The target is a CENP-V/GFA domain-containing protein from Pseudomonadota, possibly one domain of a longer chain. Its site spans several strands and a neighboring loop, and the binder is a nanobody.

Target sequence: MTLEATCCCKQISITLSDKPEMNSVCNCTNCKQRTGSAFGISTYFKTNAVLEKSGETKIYKFWHKEQDHEQNRHFCTQCGTTLYWTISTMPNLIGVAGGCFSASEIVEPTHTLNNSNKCQWISFPSNWQVQE

Starting nanobody: QVQLQESGGGLVQAGGSLRLSCAASGSISSIKTTGWYRQAPGKLRELVAAIDRDGDLFYADSVKGRFTISRDNAKNTVYLQMNSLKAEDTAVYYCNALLLEGFAWPSYWGQGTQVTVSS

Modelled complex:
């Protein structure tokens, strides 16, 4: 099984061979700002599931002072899409922007995080687990 | 919650070896990944090596071939064997355990152990 996520202009892509380890909707301000959306979808895979990374990215280093870790966000310099990222405390995982998979390949999230920051006009499926 | 105790740091001459230990206690069955990090004065803390629950390994490029991470599950202890030490390896070394708790992946840090490599 192969999954592919791409940026808006398709200059960069990432291809994965397996199902994600975790697929979350996050309502935190940082994820909203990363995406420009009411929430973000963070889809984590084992790094050994990566088959190919295509195109040239630039890295935005984000330091999380409260958790003492570094996040390296890879984005397309042509269209600005942040496509994937790594977190220093999770060296065997890679995060992928879940909305950048095709509609037929997008994996449904199983839970929400930071629900107290959820926009009041959004309802998620009632069978998803909620973690504040 | 997990408590981590590092040991094995000290002063060593360049070219020498040290073995660091990170003993874990508490909710150790929840540990997904244990890693060694280091921080030199004025620098950011950087990942050196890690071992996950499945046995997958990670090494920073600067230590490949010189450092070896291993785990003794009976003792709940992760080791970092550091060979061919260089002055650039001088730092406080920290152990970190990444846990899987529900949908949260909290991490816990040890207090650190000083490694000083003299020329």
């Amino acid at each position: 099984m192969t999954l592919e996520a791409t940026c808006c202009c398709k200059q960069i892509s990432i291809t994965l061979s397996d199902k994600p380890e975790m697929n979350s909707v996050c309502n935190c301000t940082n994820c909203k700002q990363r995406t420009g959306s009411a929430f973000g979808i963070s889809t984590y895979f084992k790094t050994n599931a990566v088959l190919e990374k295509s195109g040239e990215t630039k890295i935005y280093k984000f330091w999380h002072k409260e958790q003492d870790h570094e996040q390296n966000r890879h984005f397309c310099t042509q269209c600005g899409t942040t496509l994937y990222w790594t977190i220093s405390t999770m060296p065997n995982l890679i995060g992928v922007a879940g909305g950048c998979f095709s509609a037929s390949e997008i994996v449904e999230p199983t839970h929400t995080l930071n629900n107290s920051n959820k926009c009041q006009w959004i309802s998620f499926p009632s069978n998803w687990q909620v973690q504040e | 919650q997990v408590q981590l105790q590092e040991s094995g740091g000290g002063l060593v001459q360049a070219g020498g070896s040290l073995r660091l230990s990170c003993a874990a206690s508490g909710s150790i069955s929840s540990i997904k990944t244990t890693g060694w990090y280091r921080q030199a004065p004025g620098k950011l803390r950087e990942l050196v090596a890690a071992i996950d629950r499945d046995g997958d390994l990670f090494y920073a490029d600067s230590v490949k071939g010189r450092f070896t991470i291993s785990r003794d599950n009976a003792k709940n202890t992760v080791y970092l064997q550091m060979n061919s030490l260089k002055a650039e390896d001088t730092a406080v070394y920290y152990c970190n355990a990444l846990l899987l708790e529900g949908f949260a992946w909290p991490s816990y840090w040890g207090q650190g152990t000083q490694v000083t490599v003299s020329s």

Numbering runs sequentially along each chain, without an antibody scheme. All structures and binding outcomes here come from computation, and none has been measured.

At the start, the nanobody's framework, T33 in CDR1 and F58 in CDR2 meet the target's loop from S88 to P91. CDR2 also makes polar contacts with the target's K46 and N92, while CDR3 reaches across to the strands. Mutations are always in the nanobody, and each variant is built on and compared with the current lead, initially this design.

The first variant, D52→S/G102→R, is predicted to destabilize the complex. D52 in CDR2 hydrogen-bonds to the target's N92, and G102 in CDR3 grazes its Q131. Serine may fall short, or arginine may crowd the loop, but the variant has no reliable pose to check.

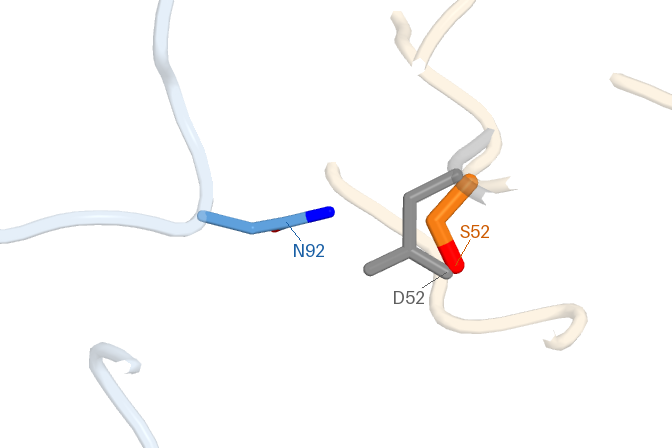
D52→S overlaid on the earlier pose near N92, with the old side chain gray, the new one orange and target residues blue. The close-ups each come from a single predicted structure, whose polar contacts are dashed; the text follows the consensus of the predictions, so the two can differ.

D52→V/N96→E/L98→I also lowers predicted stability. Valine cannot make D52's side-chain hydrogen bond. In CDR3, glutamate adds charge near the target's T89, and isoleucine reshapes the side chain resting on its M90. The binding geometry becomes uncertain, so any of these could matter.

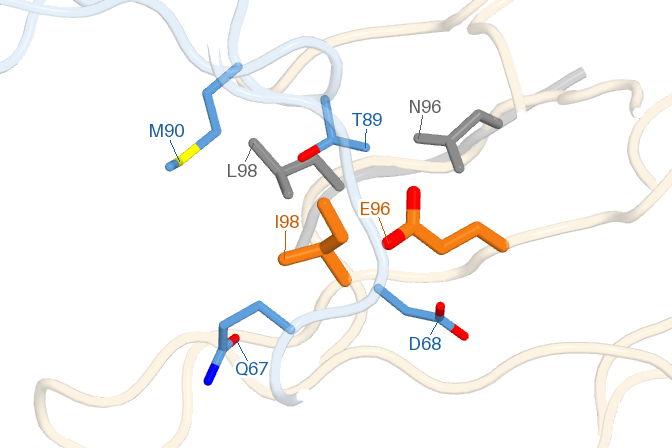
L98→I and N96→E with the target's Q67, D68, T89 and M90.

With D52→N/L57→I/L98→G, the model again predicts a less stable complex. Asparagine can still hydrogen-bond, and L57 in CDR2 only skims the target's N92. Glycine removes the side chain covering the target's M90, a plausible cost, though no dependable pose confirms it.

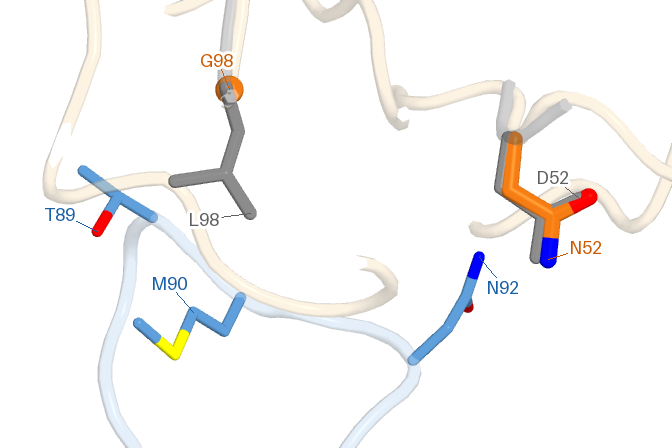
L98→G and D52→N overlaid on the earlier pose, by the target's T89, M90 and N92.

L57→I/G102→S is predicted to be destabilizing. Both original residues lie at the fringe of the interface and the variant cannot be placed reliably, so contacts do not explain the result.

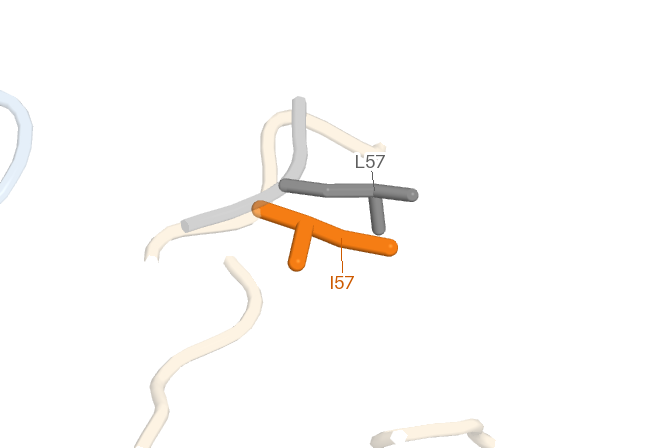
L57→I, with no target residue near enough to draw.

Next, L57→H/W105→V reduces the computed stability. W105 in CDR3 lies against a hydrophobic patch formed by the target's M22, M90 and L93. Valine may be too small to cover it, although the pose is uncertain and position 57 changes too.

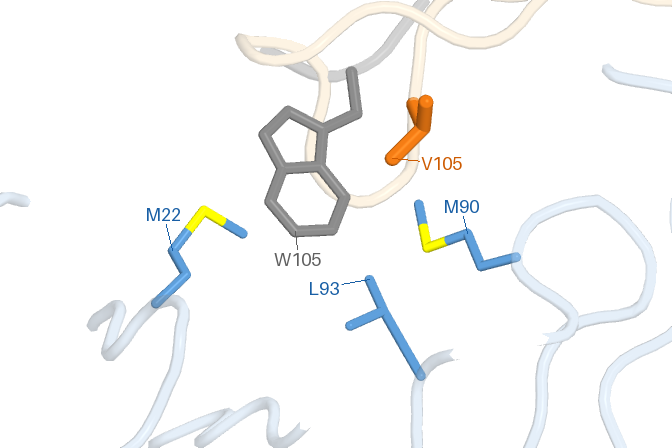
W105→V overlaid on the earlier pose, by the target's M22, M90 and L93.

K32→F/W105→F is predicted to stabilize the complex greatly, and becomes the current lead. In CDR1, K32 only brushed the target's E21 and L93, whereas F32 rests against both and against K46. F105 keeps tryptophan's partners and adds the target's Y44. The two rings probably bury this surface more snugly, though their shares cannot be separated. Elsewhere, the nanobody's D52 gains a salt bridge to the target's K46, and its R45 a hydrogen bond to the backbone of the target's D68.

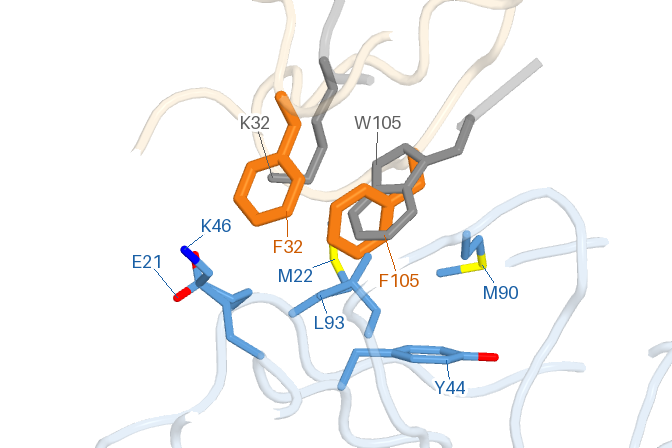
W105→F and K32→F with the target's E21, M22, Y44, K46, M90 and L93.

F32→A/F103→L/F105→Y brings a large predicted destabilization, with no trustworthy pose. Alanine strips away the ring at 32, and tyrosine brings a hydroxyl to the hydrophobic patch, either of which could be costly. Leucine replaces a CDR3 ring lying against the target's H111 and Q129.

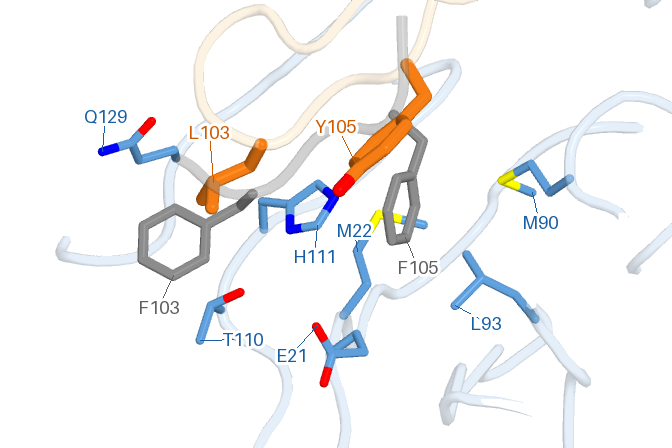
F103→L and F105→Y with target residues including M22, M90, L93, H111 and Q129.

D54→E/F103→N leaves predicted stability about the same, so the current lead stays. E54 in CDR2 keeps the salt bridge to the target's K46, although the nanobody's R53 loses its bridge to E21. N103 retains phenylalanine's contacts, including a backbone hydrogen bond to the target's H111, which suggests the ring is dispensable.

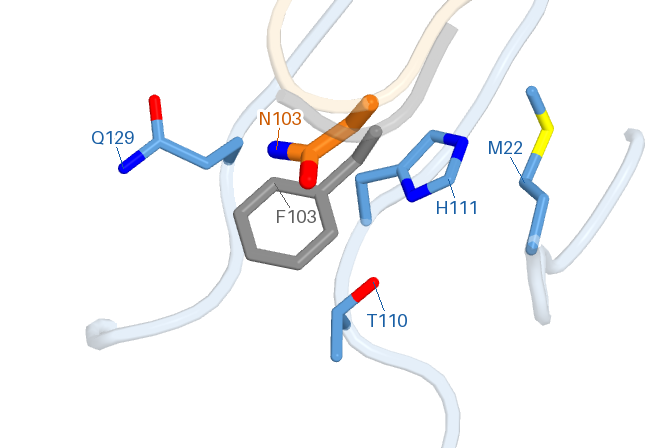
F103→N with the target's M22, T110, H111 and Q129.

F32→S/D52→R is predicted to destabilize the complex severely. Serine gives up the ring's packing, and arginine puts a positive charge where D52 paired with the target's K46. Repulsion is a reasonable guess, but the model finds no convincing pose.

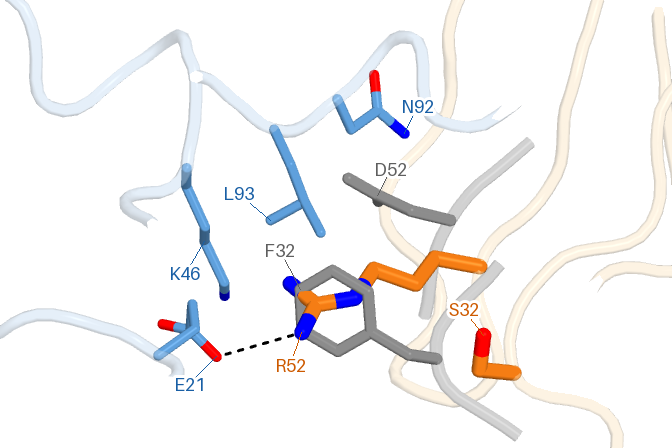
D52→R and F32→S with the target's E21, K46, N92 and L93.

For A50→L/D54→Y/D56→W, all in CDR2, predicted stability falls steeply. A50 sits against the target's P91. D54 and D56 both pair with its K46, and D56 also hydrogen-bonds to its N48 and N92. Bulky, uncharged replacements probably disrupt this network, though their placement is unresolved.

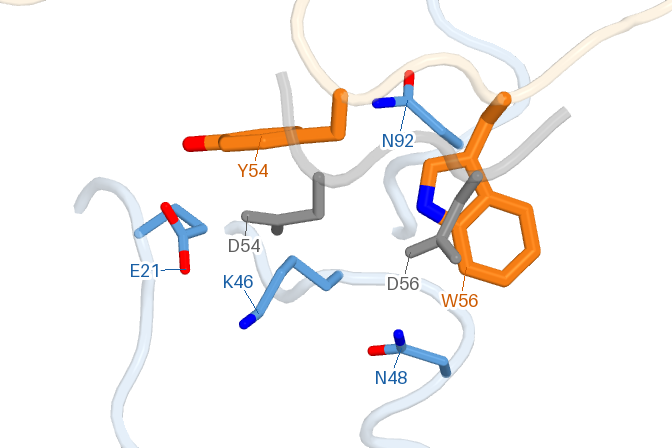
D56→W and D54→Y with the target's E21, K46, N48 and N92.

L57→I/A104→I makes little predicted difference and is not kept. I57 has no lasting contact with the target, while I104 in CDR3 leans on the target's Q131, which alanine only grazed. Extra contact with this polar residue apparently adds little.

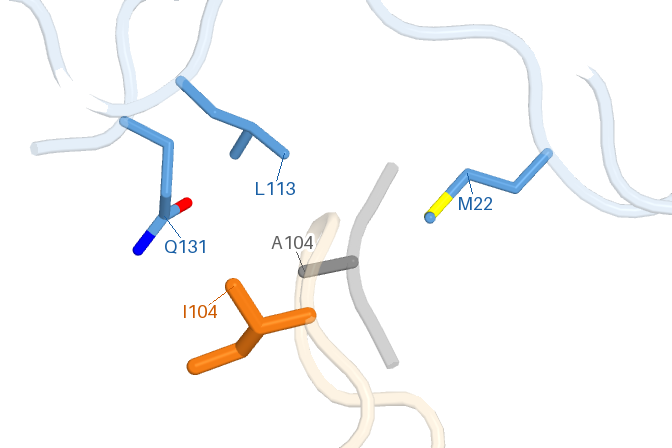
A104→I with the target's M22, L113 and Q131.

D52→E/D56→N/F103→Y looks conservative, yet is predicted to be strongly destabilizing. Glutamate lengthens one partner of the target's K46, asparagine neutralizes another, and tyrosine adds a hydroxyl near its H111. The acidic cluster may need precise reach and charge, but no reliable pose settles this.

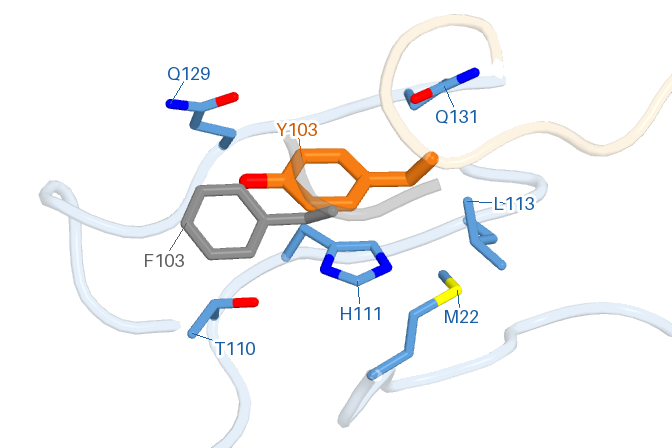
F103→Y with target residues including H111, L113, Q129 and Q131.

G102→D/F103→L has essentially no effect on predicted stability, leaving the current lead in place. D102 makes only glancing contacts. L103 preserves the backbone hydrogen bond to the target's H111 and lies against H111, Q129 and Q131. This tolerance suggests that the earlier loss with F32→A/F103→L/F105→Y came from position 32 or 105.

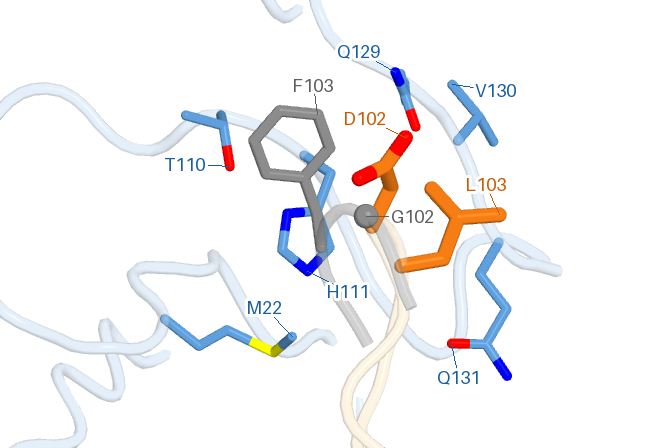
F103→L and G102→D with target residues including M22, H111, Q129 and Q131.

L100→K/E101→T, in CDR3, yields a large predicted stabilization and is carried forward. L100 hardly reached the target's E21, but K100 forms a salt bridge with it and hydrogen-bonds to its backbone. T101 just brushes the target's M22, where E101 had no stable contact. Adding a positive charge and removing a negative one probably both suit the area around E21. The nanobody's T33 also gains a hydrogen bond to the target's N92, while its R53 loses the bridge to E21.

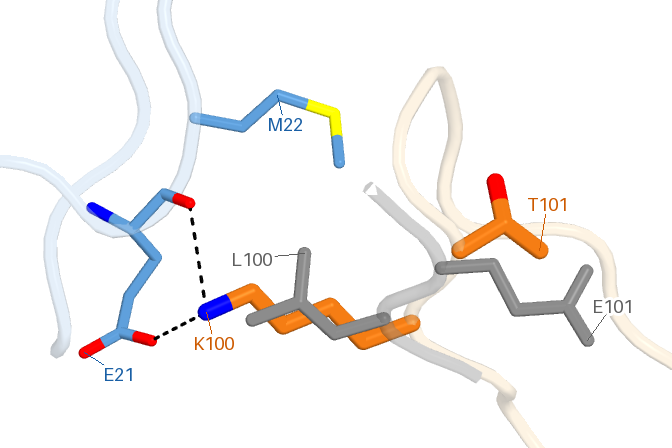
L100→K and E101→T with the target's E21 and M22.

T33→E/F58→V/F103→G is predicted to stabilize the complex, and takes over as the current lead. Like threonine, E33 touches the target's P91 and hydrogen-bonds to N92, but it also bonds to the N92 backbone. V58 keeps contact with P91 and gives up N92. G103 trades the contacts around the target's H111 for backbone hydrogen bonds to its S24 and Q131, and the nanobody's T101 now bonds to Q131 too. Losing the ring may let CDR3 settle against these strands, though no mutation is tested alone.

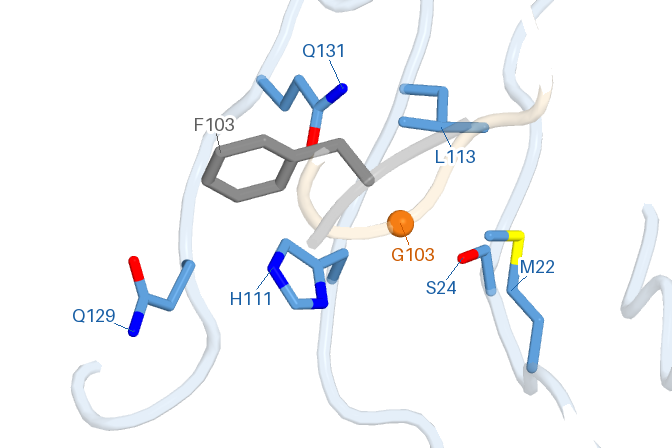
F103→G with target residues including S24, H111, Q129 and Q131.

D54→L/F105→G/S107→T sharply destabilizes the modelled complex. L54 cannot form a salt bridge to the target's K46, and G105 leaves the hydrophobic patch uncovered. Nearby, the nanobody's K100 and G103 lose hydrogen bonds to the target's E21 and Q131. Position 107 in CDR3 only skims the target's T89 with either residue, so the other mutations are the likelier causes.

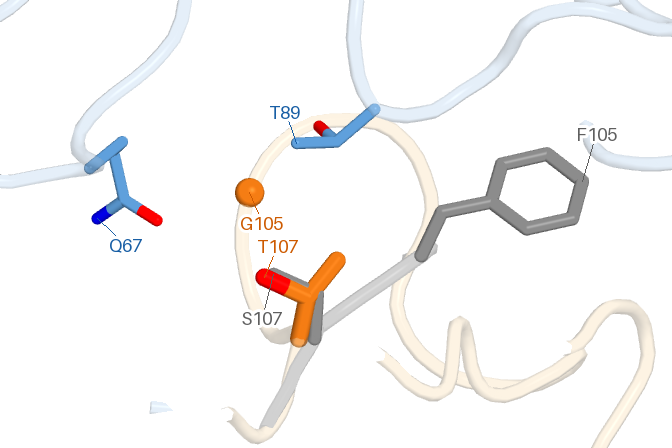
F105→G and S107→T with the target's Q67 and T89, the old binder overlaid on the new pose.

With F32→R/G103→L, the predicted destabilization is large. R32 gains a salt bridge to the target's E21 but loses contact with K46, and the nanobody's K100 loses its own bridge to E21, perhaps through competition. L103 returns to the target's H111, and the backbone bonds from positions 101 and 103 to Q131 disappear. Leucine was tolerated before, but here it replaces glycine, so either mutation may contribute.

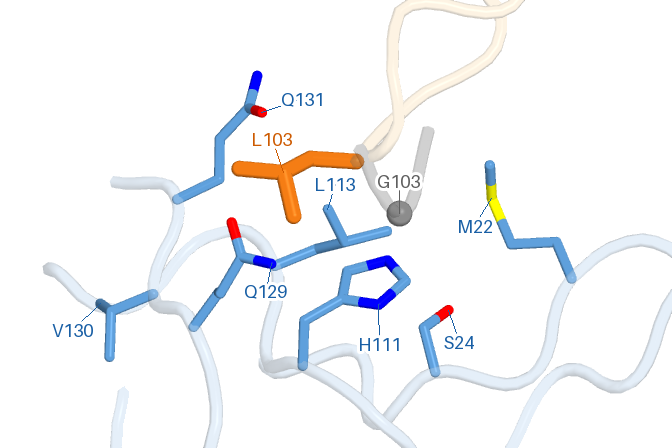
G103→L with target residues including S24, H111, Q129 and Q131.

E33→D/R53→P/F105→L is predicted to destabilize the complex. The shorter D33 loses the hydrogen bonds to the target's N92, and proline in CDR2 removes the bridge to its E21 that R53 had regained. L105 touches the same residues as phenylalanine. Since the R53 bridge has lapsed before without evident harm, lost reach at 33 is a plausible cause, though proline's rigidity or leucine's smaller surface could contribute.

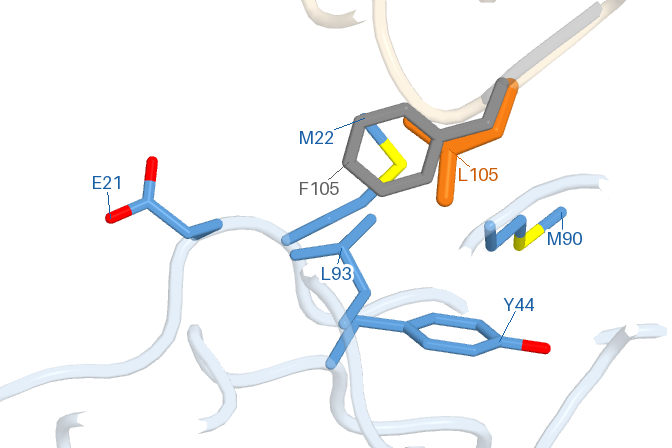
F105→L with the target's E21, M22, Y44, M90 and L93.

The best design overall carries K32→F/T33→E/F58→V/L100→K/E101→T/F103→G/W105→F. It is predicted to form a far more stable complex than the start, with a confidently modelled interface.

Final nanobody: QVQLQESGGGLVQAGGSLRLSCAASGSISSIFETGWYRQAPGKLRELVAAIDRDGDLVYADSVKGRFTISRDNAKNTVYLQMNSLKAEDTAVYYCNALLKTGGAFPSYWGQGTQVTVSS

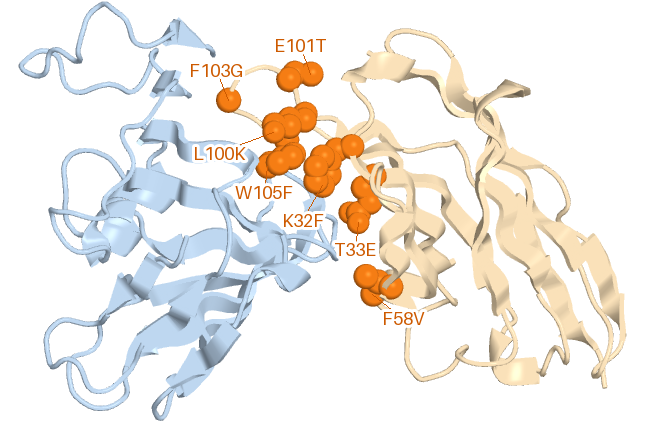
The final complex, with the target pale blue, the nanobody pale orange and side chains that differ from the start as orange spheres.

For this target, the predictions favor a hydrophobic center ringed by matched polar groups, although every inference rests on mutations made in combination. Phenylalanines at nanobody positions 32 and 105 cover the target's L93, with F105 extending over M22, Y44 and M90, and L98 also covering M90. Aspartates at 52, 54 and 56 face the target's K46, with glutamate tolerated at 54. Lysine at 100 pairs with the target's E21, and glutamate at 33 reaches its N92. Position 103 accepts varied residues, but the best design uses glycine, whose backbone bonds to the target's S24 and Q131. The framework's Y37, L47 and W109 support the target's loop from S88 to P91.

The predictions disfavor designs that put small or charged residues at 32, shrink 105, shorten 33, or remove or reverse the negative charges facing K46. Swaps such as isoleucine at 57 and 104 appear to offer little.